# Substitutions in a minibinder against a DUF3224 protein

The target is a DUF3224 domain-containing protein from *Massilia glaciei*.

Target sequence: MRVSGTFTITMKPIAPAEHAGRTAIGRISLDKQYQGALSASGKGEMMTAVTDTKGSAAYVALERITGTLAGRKGSFVVQHAGTMSAAKEKLSVVIVPDSGTEQLSGISGTLAIKIDDGQHVYVFDYLLPAPH

Starting binder: MAKKKLSKKAQEKISKEFEEKLSKILDELDAKGITDNNSPAALLKAKMGKKAELISEAEFTNLVIDVIRERQKDDEEKADAYLQQYLVQQMMQN

The predicted pose of the binder on its target:
């Protein structure tokens, strides 16, 4: 199954970044609101690494998404892994195995993110097991 | 959508214009607070219009980083917060 929609995001520092040597490690909370076939809230935490080389950074995150996916109610967790170097970006957002609840139990898949005309757009590719 | 190659002097002029506009955007955000849906870089691209196409993505990223670090060098915690947010948003593109 493949669905798309939009989201908004708020990020806030959890603590001051730790500067040890050439890379700053930060911790940020995230709060997302998803619209479309995924109508849900996302809440989680990020860890960031910002190097002293401009444009070289990474983050990881865990985010719990709670709400409705194509009429099915429940929650699931996604993991994020993002990197950036010399204006090349790569982001992976993958459902944590067996994190689905309620009508989303057994969900697996990936979430792709891009910006289109200043708007965050998601494309969610997911699988659900047959009901039983 | 190959980028045009500008002379070094022309690139420096465009970069300086970007820096000046970004500095003013940060002044406004400091007075009003940052909204969830906007970043200093997104606001700058909107203000520059087609001129944003005259520099590479790498050059633009470097300018944003430089201005944030220089403008807020006496407030390391705030600069870290801006850089973290900006770079995460960049990783959410494409």
């Amino acid at each position: 199954m493949r669905v798309s929609g939009t989201f908004t995001i708020t990020m806030k520092p959890i603590a001051p970044a730790e500067h040890a040597g050439r890379t700053a490690i930060g911790r940020i909370s995230l709060d997302k609101q998803y619209q479309g076939a995924l109508s849900a809230s996302g809440k989680g935490e990020m860890m960031t690494a910002v190097t002293d080389t401009k444009g070289s950074a990474a983050y990881v995150a865990l985010e719990r998404i709670t709400g409705t996916l194509a009429g099915r109610k429940g929650s699931f967790v996604v993991q994020h892994a993002g990197t950036m170097s010399a204006a090349k970006e790569k982001l992976s957002v993958v459902i944590v195995p067996d994190s689905g609840t309620e009508q989303l139990s057994g969900i697996s898949g990936t979430l792709a993110i891009k910006i289109d005309d200043g708007q965050h757009v998601y494309v969610f590719d997911y699988l659900l097991p047959a009901p039983h | 959508m190959a980028k045009k190659k500008l002379s070094k002097k022309a690139q420096e002029k465009i970069s300086k214009e970007f820096e000046e506009k970004l500095s003013k955007i940060l002044d406004e955000l400091d007075a009003k607070g940052i909204t969830d849906n906007n970043s200093p870089a997104a606001l700058l691209k909107a203000k520059m219009g087609k001129k944003a196409e005259l520099i590479s993505e790498a050059e633009f990223t470097n300018l944003v980083i430089d201005v944030i670090r220089e403008r807020q060098k006496d407030d390391e915690e705030k600069a870290d917060a801006y850089l973290q947010q900006y770079l995460v948003q960049q990783m959410m593109q494409n």

All structures and binding effects described here are computed predictions, not measurements.

## Variant 1

The binder receives p.Ser23Leu, p.Thr61Ile and p.Gln85Ile. Ser23 has no stable target contact, Thr61 in helix 4 grazes target Gly55 and Met84, and Gln85 in helix 5 rests on target Met11. Together, the substitutions help predicted binding, and this variant becomes the incumbent, the best design so far.

Ile61 packs against target Met84 and Ala87, Ile85 retains Met11, and binder Gln90 gains a hydrogen bond to target Glu89. Better hydrophobic packing at 61 may contribute, although no substitution is tested alone.

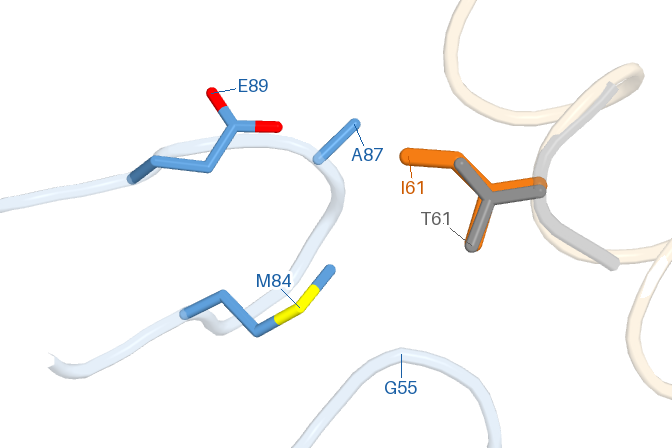
Position 61 in p.Thr61Ile, with the old side chain gray, the new one orange, and target residues including Met84 and Ala87 blue. Throughout, dashed lines are the polar contacts of just the one model drawn; a bond that most other predictions lack is treated as absent in the text.

## Variant 2

The substitution p.Ile85Thr shrinks a side chain lying against target Met11. Predicted recognition of the target is about the same, so the incumbent stays. Thr85 still reaches Met11, and binder Ala81 meets target Pro13, suggesting that this site does not need isoleucine's full bulk.

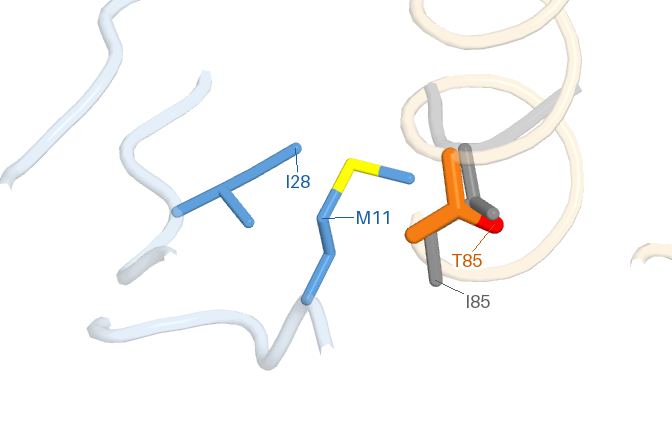
The p.Ile85Thr site beside target Met11 and Ile28.

## Variant 3

This variant combines p.Ile65Arg, p.Glu76Lys and p.Leu87Pro. Ile65 contacts target Lys54, Glu76 target His19, and Leu87 target Val50, Ala57 and Met84. The combination pushes predicted binding sharply downward and is discarded.

No reliable bound structure emerges. Proline may disrupt helix 5, and Arg65 may repel target Lys54, but both explanations are inferences.

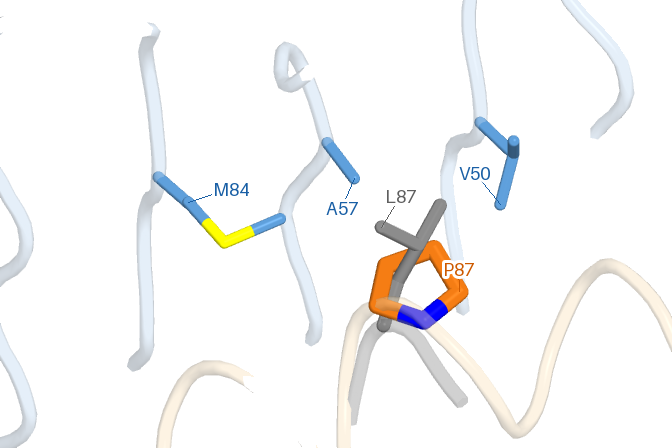
The p.Leu87Pro site with target Val50, Ala57 and Met84.

## Variant 4

Next come p.Asn37Asp, p.Glu57Arg and p.Val88Leu. Asn37 brushes target Ile9 and Thr10, Glu57 lies near the similarly charged target Glu89, and Val88 sits against target Met11, Met46 and Tyr59. This form is predicted to grip less tightly and is dropped.

Arg57 forms a salt bridge with Glu89, and Leu88 additionally reaches target Ile28 and Thr48. However, Asp37 has no lasting contact, and binder Gln90 loses Glu89. Those losses, or crowding by leucine, may outweigh the gains.

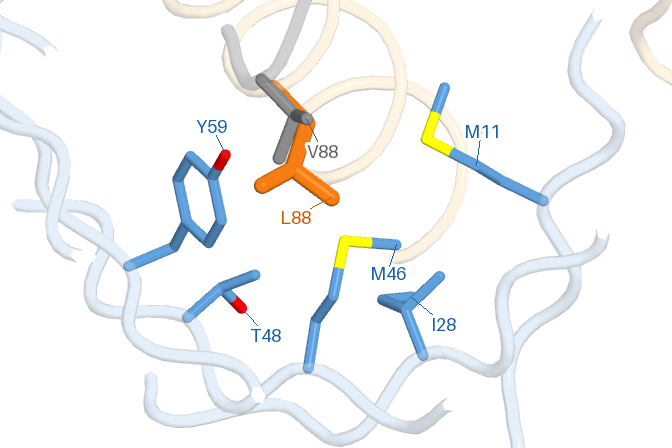
The p.Val88Leu site among target Met11, Ile28, Met46, Thr48 and Tyr59.

## Variant 5

The substitutions are p.Thr35Gly, p.Ile65Gln, p.Tyr86Phe and p.Met92Glu. Loop residue Thr35 grazes target Met11, Ile65 meets target Lys54, Tyr86 has no stable partner, and Met92 contacts target Ile9 and Ile113. Modelling suggests better binding, and all four enter the incumbent.

Gly35 and Glu92 make backbone-to-backbone hydrogen bonds with target Met11 and Lys114, respectively, while Gln65 bonds to the backbone of target Gly55. Phe86 remains uninvolved. Engaging the target's main chain plausibly explains the joint gain.

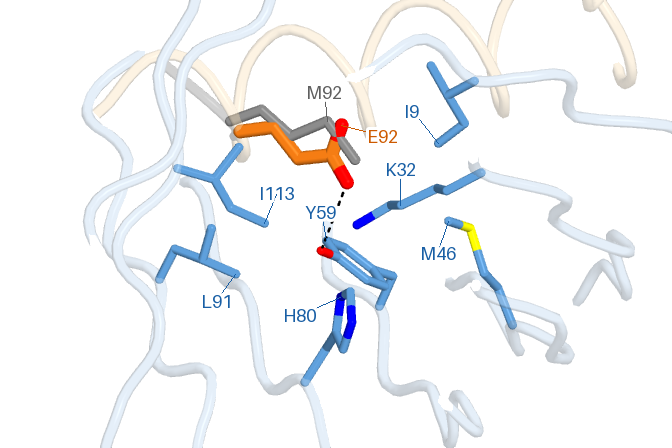
The p.Met92Glu site with target residues including Ile9, Lys32 and Ile113.

## Variant 6

Here p.Asn62Lys, p.Leu83Tyr, p.Ile85Leu and p.Gln90Glu are combined. The original residues contact target Lys54, Val50 (lightly), Met11 and Met84, respectively. The set badly hurts predicted binding and is rejected.

Without a dependable model of the complex, the cause is uncertain. Lys62 could repel target Lys54, and Glu90 could repel target Glu89.

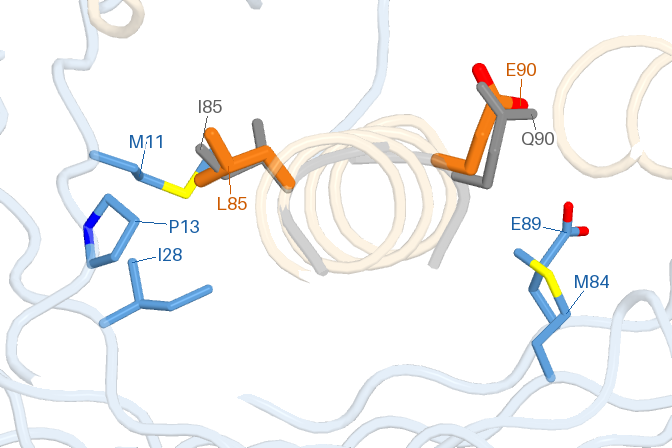
The p.Gln90Glu and p.Ile85Leu sites with target Met11, Met84 and Glu89.

## Variant 7

This variant carries p.Leu87Ile, p.Gln90Glu and p.Asn94Ser. Leu87 covers target Val50, Ala57 and Met84, Gln90 shares Met84, and Asn94 skims target Glu89, Leu91 and Ile113. Computed recognition is poorer, and the incumbent stands.

Ile87 loses Val50, Glu90 brings negative charge near Glu89, and Ser94 remains peripheral. Binder Gly35 also loses its backbone bond. Looser packing and repulsion may outweigh a new salt bridge between binder Glu92 and target Lys32.

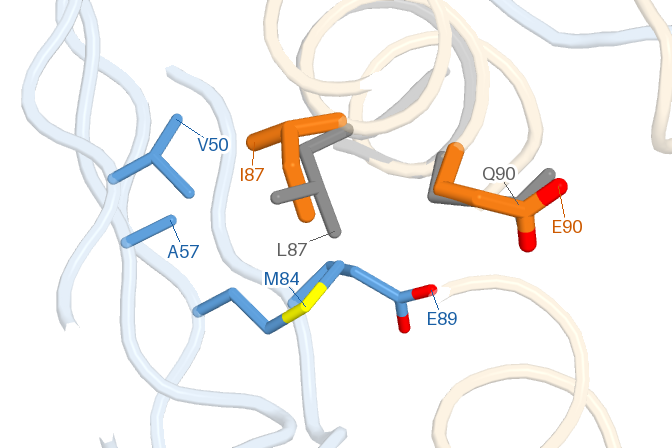
The p.Leu87Ile and p.Gln90Glu sites with target Val50, Ala57, Met84 and Glu89.

## Variant 8

The binder takes p.Asn37Met, p.Leu43Lys, p.Gln90Met and p.Gln93Ser. In the incumbent, Asn37 hydrogen-bonds to the backbone of target Ile9, Leu43 lacks a stable contact, Gln90 meets target Met84, and Gln93 meets target Ile115. Predicted binding hardly moves, and none is kept.

Met37 and Met90 make only glancing contacts, but binder Ser39 takes over bonding to Ile9, and Ser93 adds a backbone bond to Ile115. Gains and losses appear to cancel.

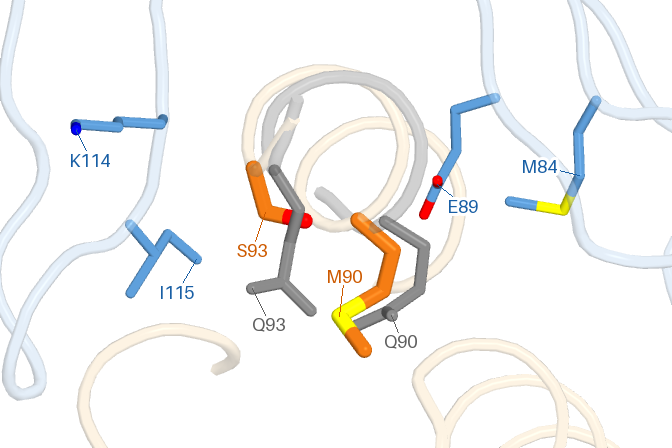
The p.Gln93Ser and p.Gln90Met sites with target Met84, Glu89, Lys114 and Ile115.

## Variant 9

The substitutions are p.Asp36Asn, p.Arg69Asn, p.Gln90Asn and p.Glu92Ala. Asp36 brushes target Ile9 and Thr10, Gln90 touches target Met84, and Arg69 and Glu92 bond to the target backbone at Thr51 and Lys114. The expected grip is weaker, so the variant is set aside.

Asn90 gains a hydrogen bond to target Glu89, but both bonds to the backbone disappear, which may explain the decline. Asn69 is probably too short to reach Thr51.

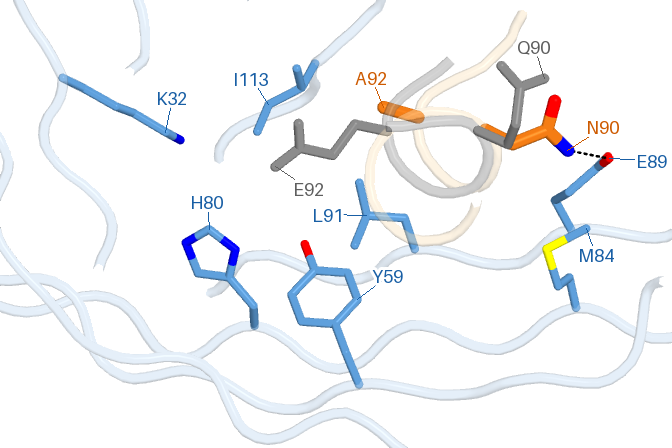
The p.Glu92Ala and p.Gln90Asn sites with target Met84, Glu89 and Ile113.

## Variant 10

This variant joins p.Asn62Arg, p.Gln65Asn, p.Ile85Gly and p.Glu92Arg. Asn62 and Gln65 contact target Lys54, Ile85 target Met11, and Glu92 target Ile113 and Lys114. The calculation suggests much poorer binding, and the incumbent remains.

The binder cannot be placed with confidence. Glycine may destabilize helix 5 while removing packing, and Arg62 may repel Lys54.

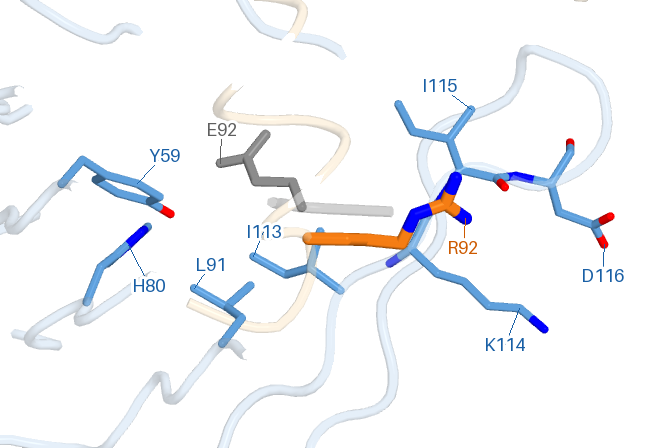
The p.Glu92Arg site, overlaid on the incumbent's pose, with target Ile113, Lys114 and their neighbours.

## Variant 11

Alone, p.Ile61Asp replaces the side chain resting on target Met84 and Ala87. It severely hurts modelled binding, and Ile61 is retained.

Asp61 holds no stable contact, binder Asn62 and Asp66 stop packing against target Lys54, and binder Gly35 loses its backbone bond. Burying a carboxylate against this nonpolar patch is probably too costly.

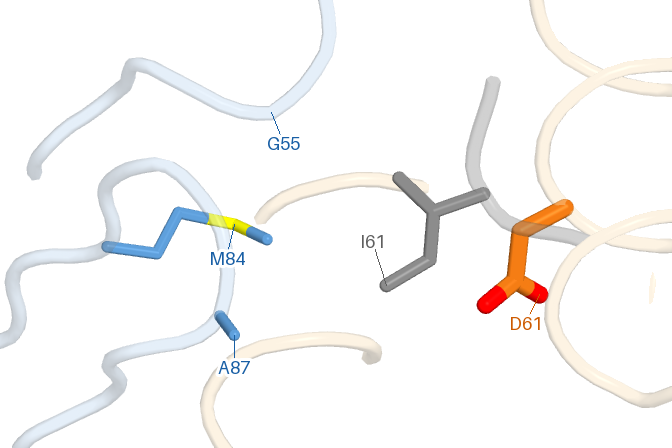
The p.Ile61Asp site with target Gly55, Met84 and Ala87.

## Variant 12

The substitution p.Asp80Gln alters a helix 5 residue that touches target Ala17 and hydrogen-bonds to target His19. Predicted recognition is poorer, so Asp80 stays. Gln80 contacts target Ala17 and Ala24 but loses His19, suggesting that the short carboxylate suits the histidine better.

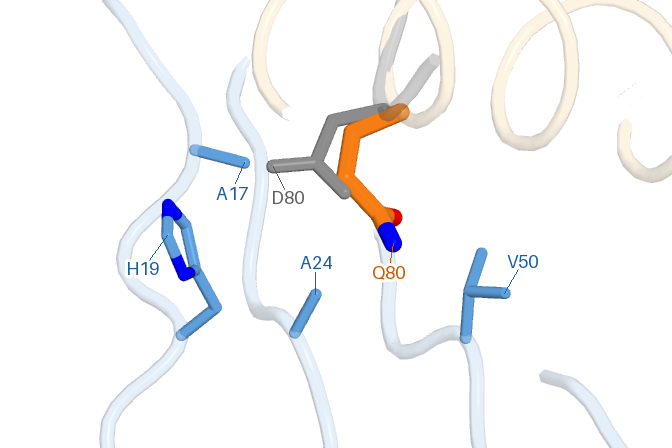
The p.Asp80Gln site with target Ala17, His19 and Ala24.

## Variant 13

In helix 1, p.Lys24Glu reverses the charge of a residue with no persistent target contact. It pushes predicted binding upward and joins the incumbent.

Glu24 makes no stable contact either. Elsewhere, binder Gln90 leaves target Met84, and binder Glu57 approaches target Glu89. These contacts do not explain the gain.

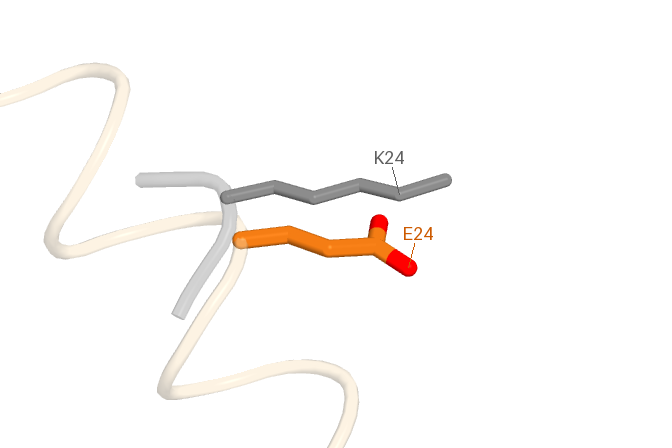
The p.Lys24Glu site, with no target residue near enough to draw.

## Variant 14

Helix 4 receives p.Glu57Lys, p.Phe60Arg and p.Asn62Asp. Glu57 lies near target Glu89, Phe60 has no regular target partner, and Asn62 contacts target Lys54. This form is expected to hold the target less tightly and is dropped.

Lys57 makes a salt bridge with Glu89, Arg60 stays unengaged, and Asp62 still meets Lys54. The cause is unclear, but as in variant 4, pairing charges with Glu89 does not ensure improvement.

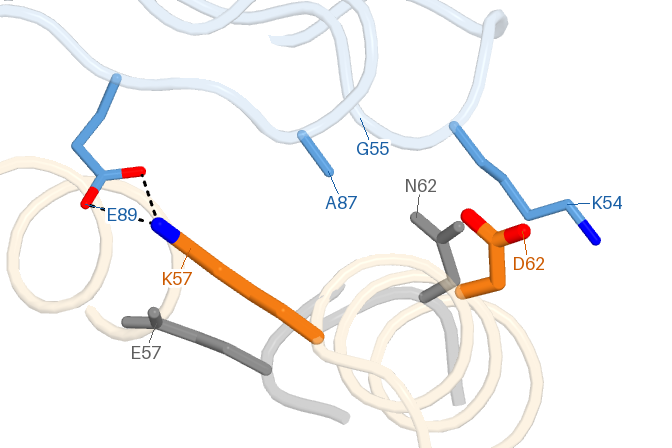
The p.Asn62Asp and p.Glu57Lys sites with target Lys54 and Glu89.

## Variant 15

The substitution p.Asn38Pro changes a loop residue that just reaches target His120. Modelling suggests poorer binding, and Asn38 is kept.

Pro38 has no lasting contact, and neighbouring Asn37 loses its packing against target Thr8 and its hydrogen bonds to target Ile9. Proline's restricted backbone probably keeps the loop from aligning with this strand.

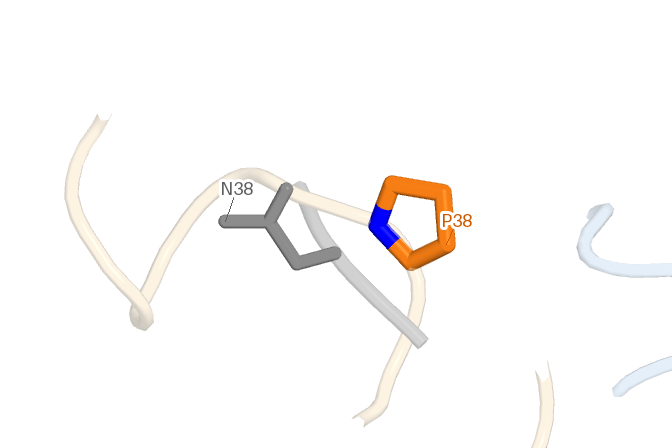
The p.Asn38Pro site, with no target residue within drawing range.

## Variant 16

This variant carries p.Gly35Pro, p.Asp36Lys and p.Ala42Lys. Gly35 and Asp36 hydrogen-bond to target Met11 and Thr10, respectively, while Ala42 grazes target Gly118. The set drives predicted binding steeply downward and is discarded.

Both loop bonds vanish, although Lys42 bonds to the Gly118 backbone. Disrupted pairing with the target strand is a likely cause, since proline is rigid and lacks an amide hydrogen.

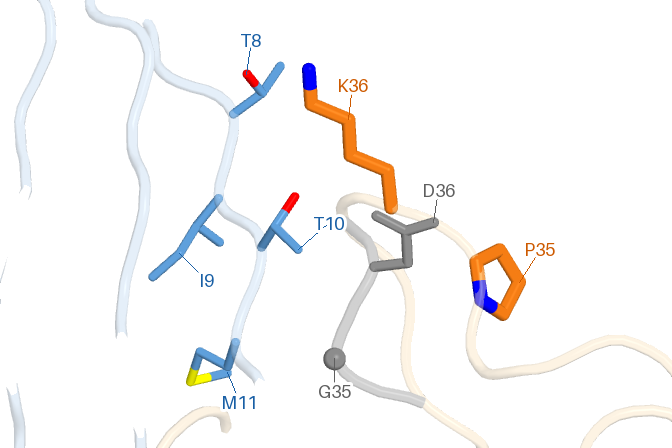
The p.Asp36Lys and p.Gly35Pro sites beside target Thr8 to Met11.

## Variant 17

The substitutions are p.Gln65Ile, p.Ile85Tyr and p.Glu92Thr. Gln65 engages target Lys54 and Gly55, Ile85 target Met11 and Pro13, and Glu92 target Ile113. Together they greatly hurt computed binding, and the incumbent stays.

Thr92 adds target Leu91, but Ile65 loses the Gly55 bond and Tyr85 loses Pro13. Binder Asn37 and Arg69 also give up bonds to the target backbone. The bulky tyrosine may shift the binder, though its effect is not isolated.

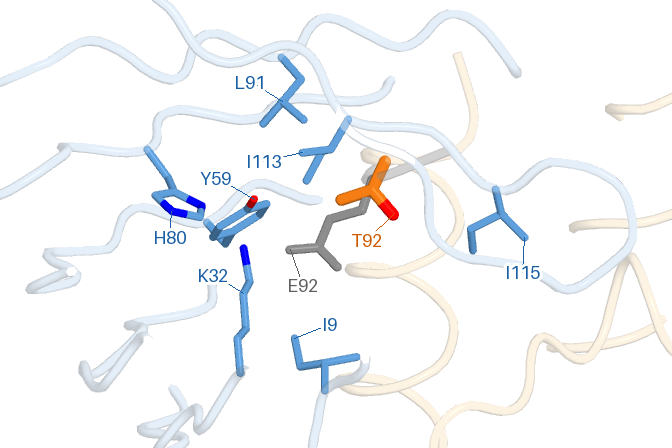
The p.Glu92Thr site with target residues including Leu91 and Ile113.

## The resulting design

Variant 13 is best overall, with far better predicted binding than the start. It carries p.Ser23Leu, p.Lys24Glu, p.Thr35Gly, p.Thr61Ile, p.Ile65Gln, p.Gln85Ile, p.Tyr86Phe and p.Met92Glu.

Final binder: MAKKKLSKKAQEKISKEFEEKLLEILDELDAKGIGDNNSPAALLKAKMGKKAELISEAEFINLVQDVIRERQKDDEEKADAYLQIFLVQQMEQN

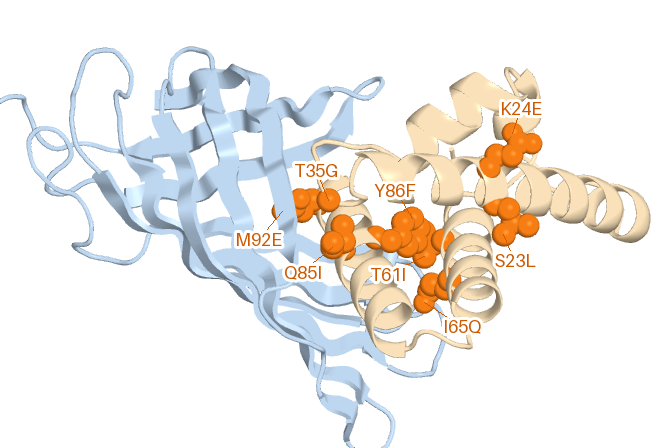
The final complex, with the target pale blue, the binder pale orange and substituted side chains as orange spheres.

## What the target wants

The predictions favor a hydrophobic face on helix 5, where binder Leu87, Val88 and the unvaried Met91 cover target Met11, Met46, Val50, Ala57, Tyr59 and Met84. Binder position 61 suits nonpolar isoleucine, while 85 accepts isoleucine or threonine.

Around this core, they favor hydrogen bonds to the target backbone from binder Gly35, Asn37, Gln65 and Arg69. Acidic binder residues Asp66 and Asp80 pair with target Lys54 and His19, and glutamate is preferred to lysine at binder position 24 for unexplained reasons.

Single substitutions argue against Asp61, Gln80 and Pro38 in the binder. Less directly, combined variants caution against proline at 35 or 87, glycine or tyrosine at 85, glutamate at 90, and positive charge at 57 or 62.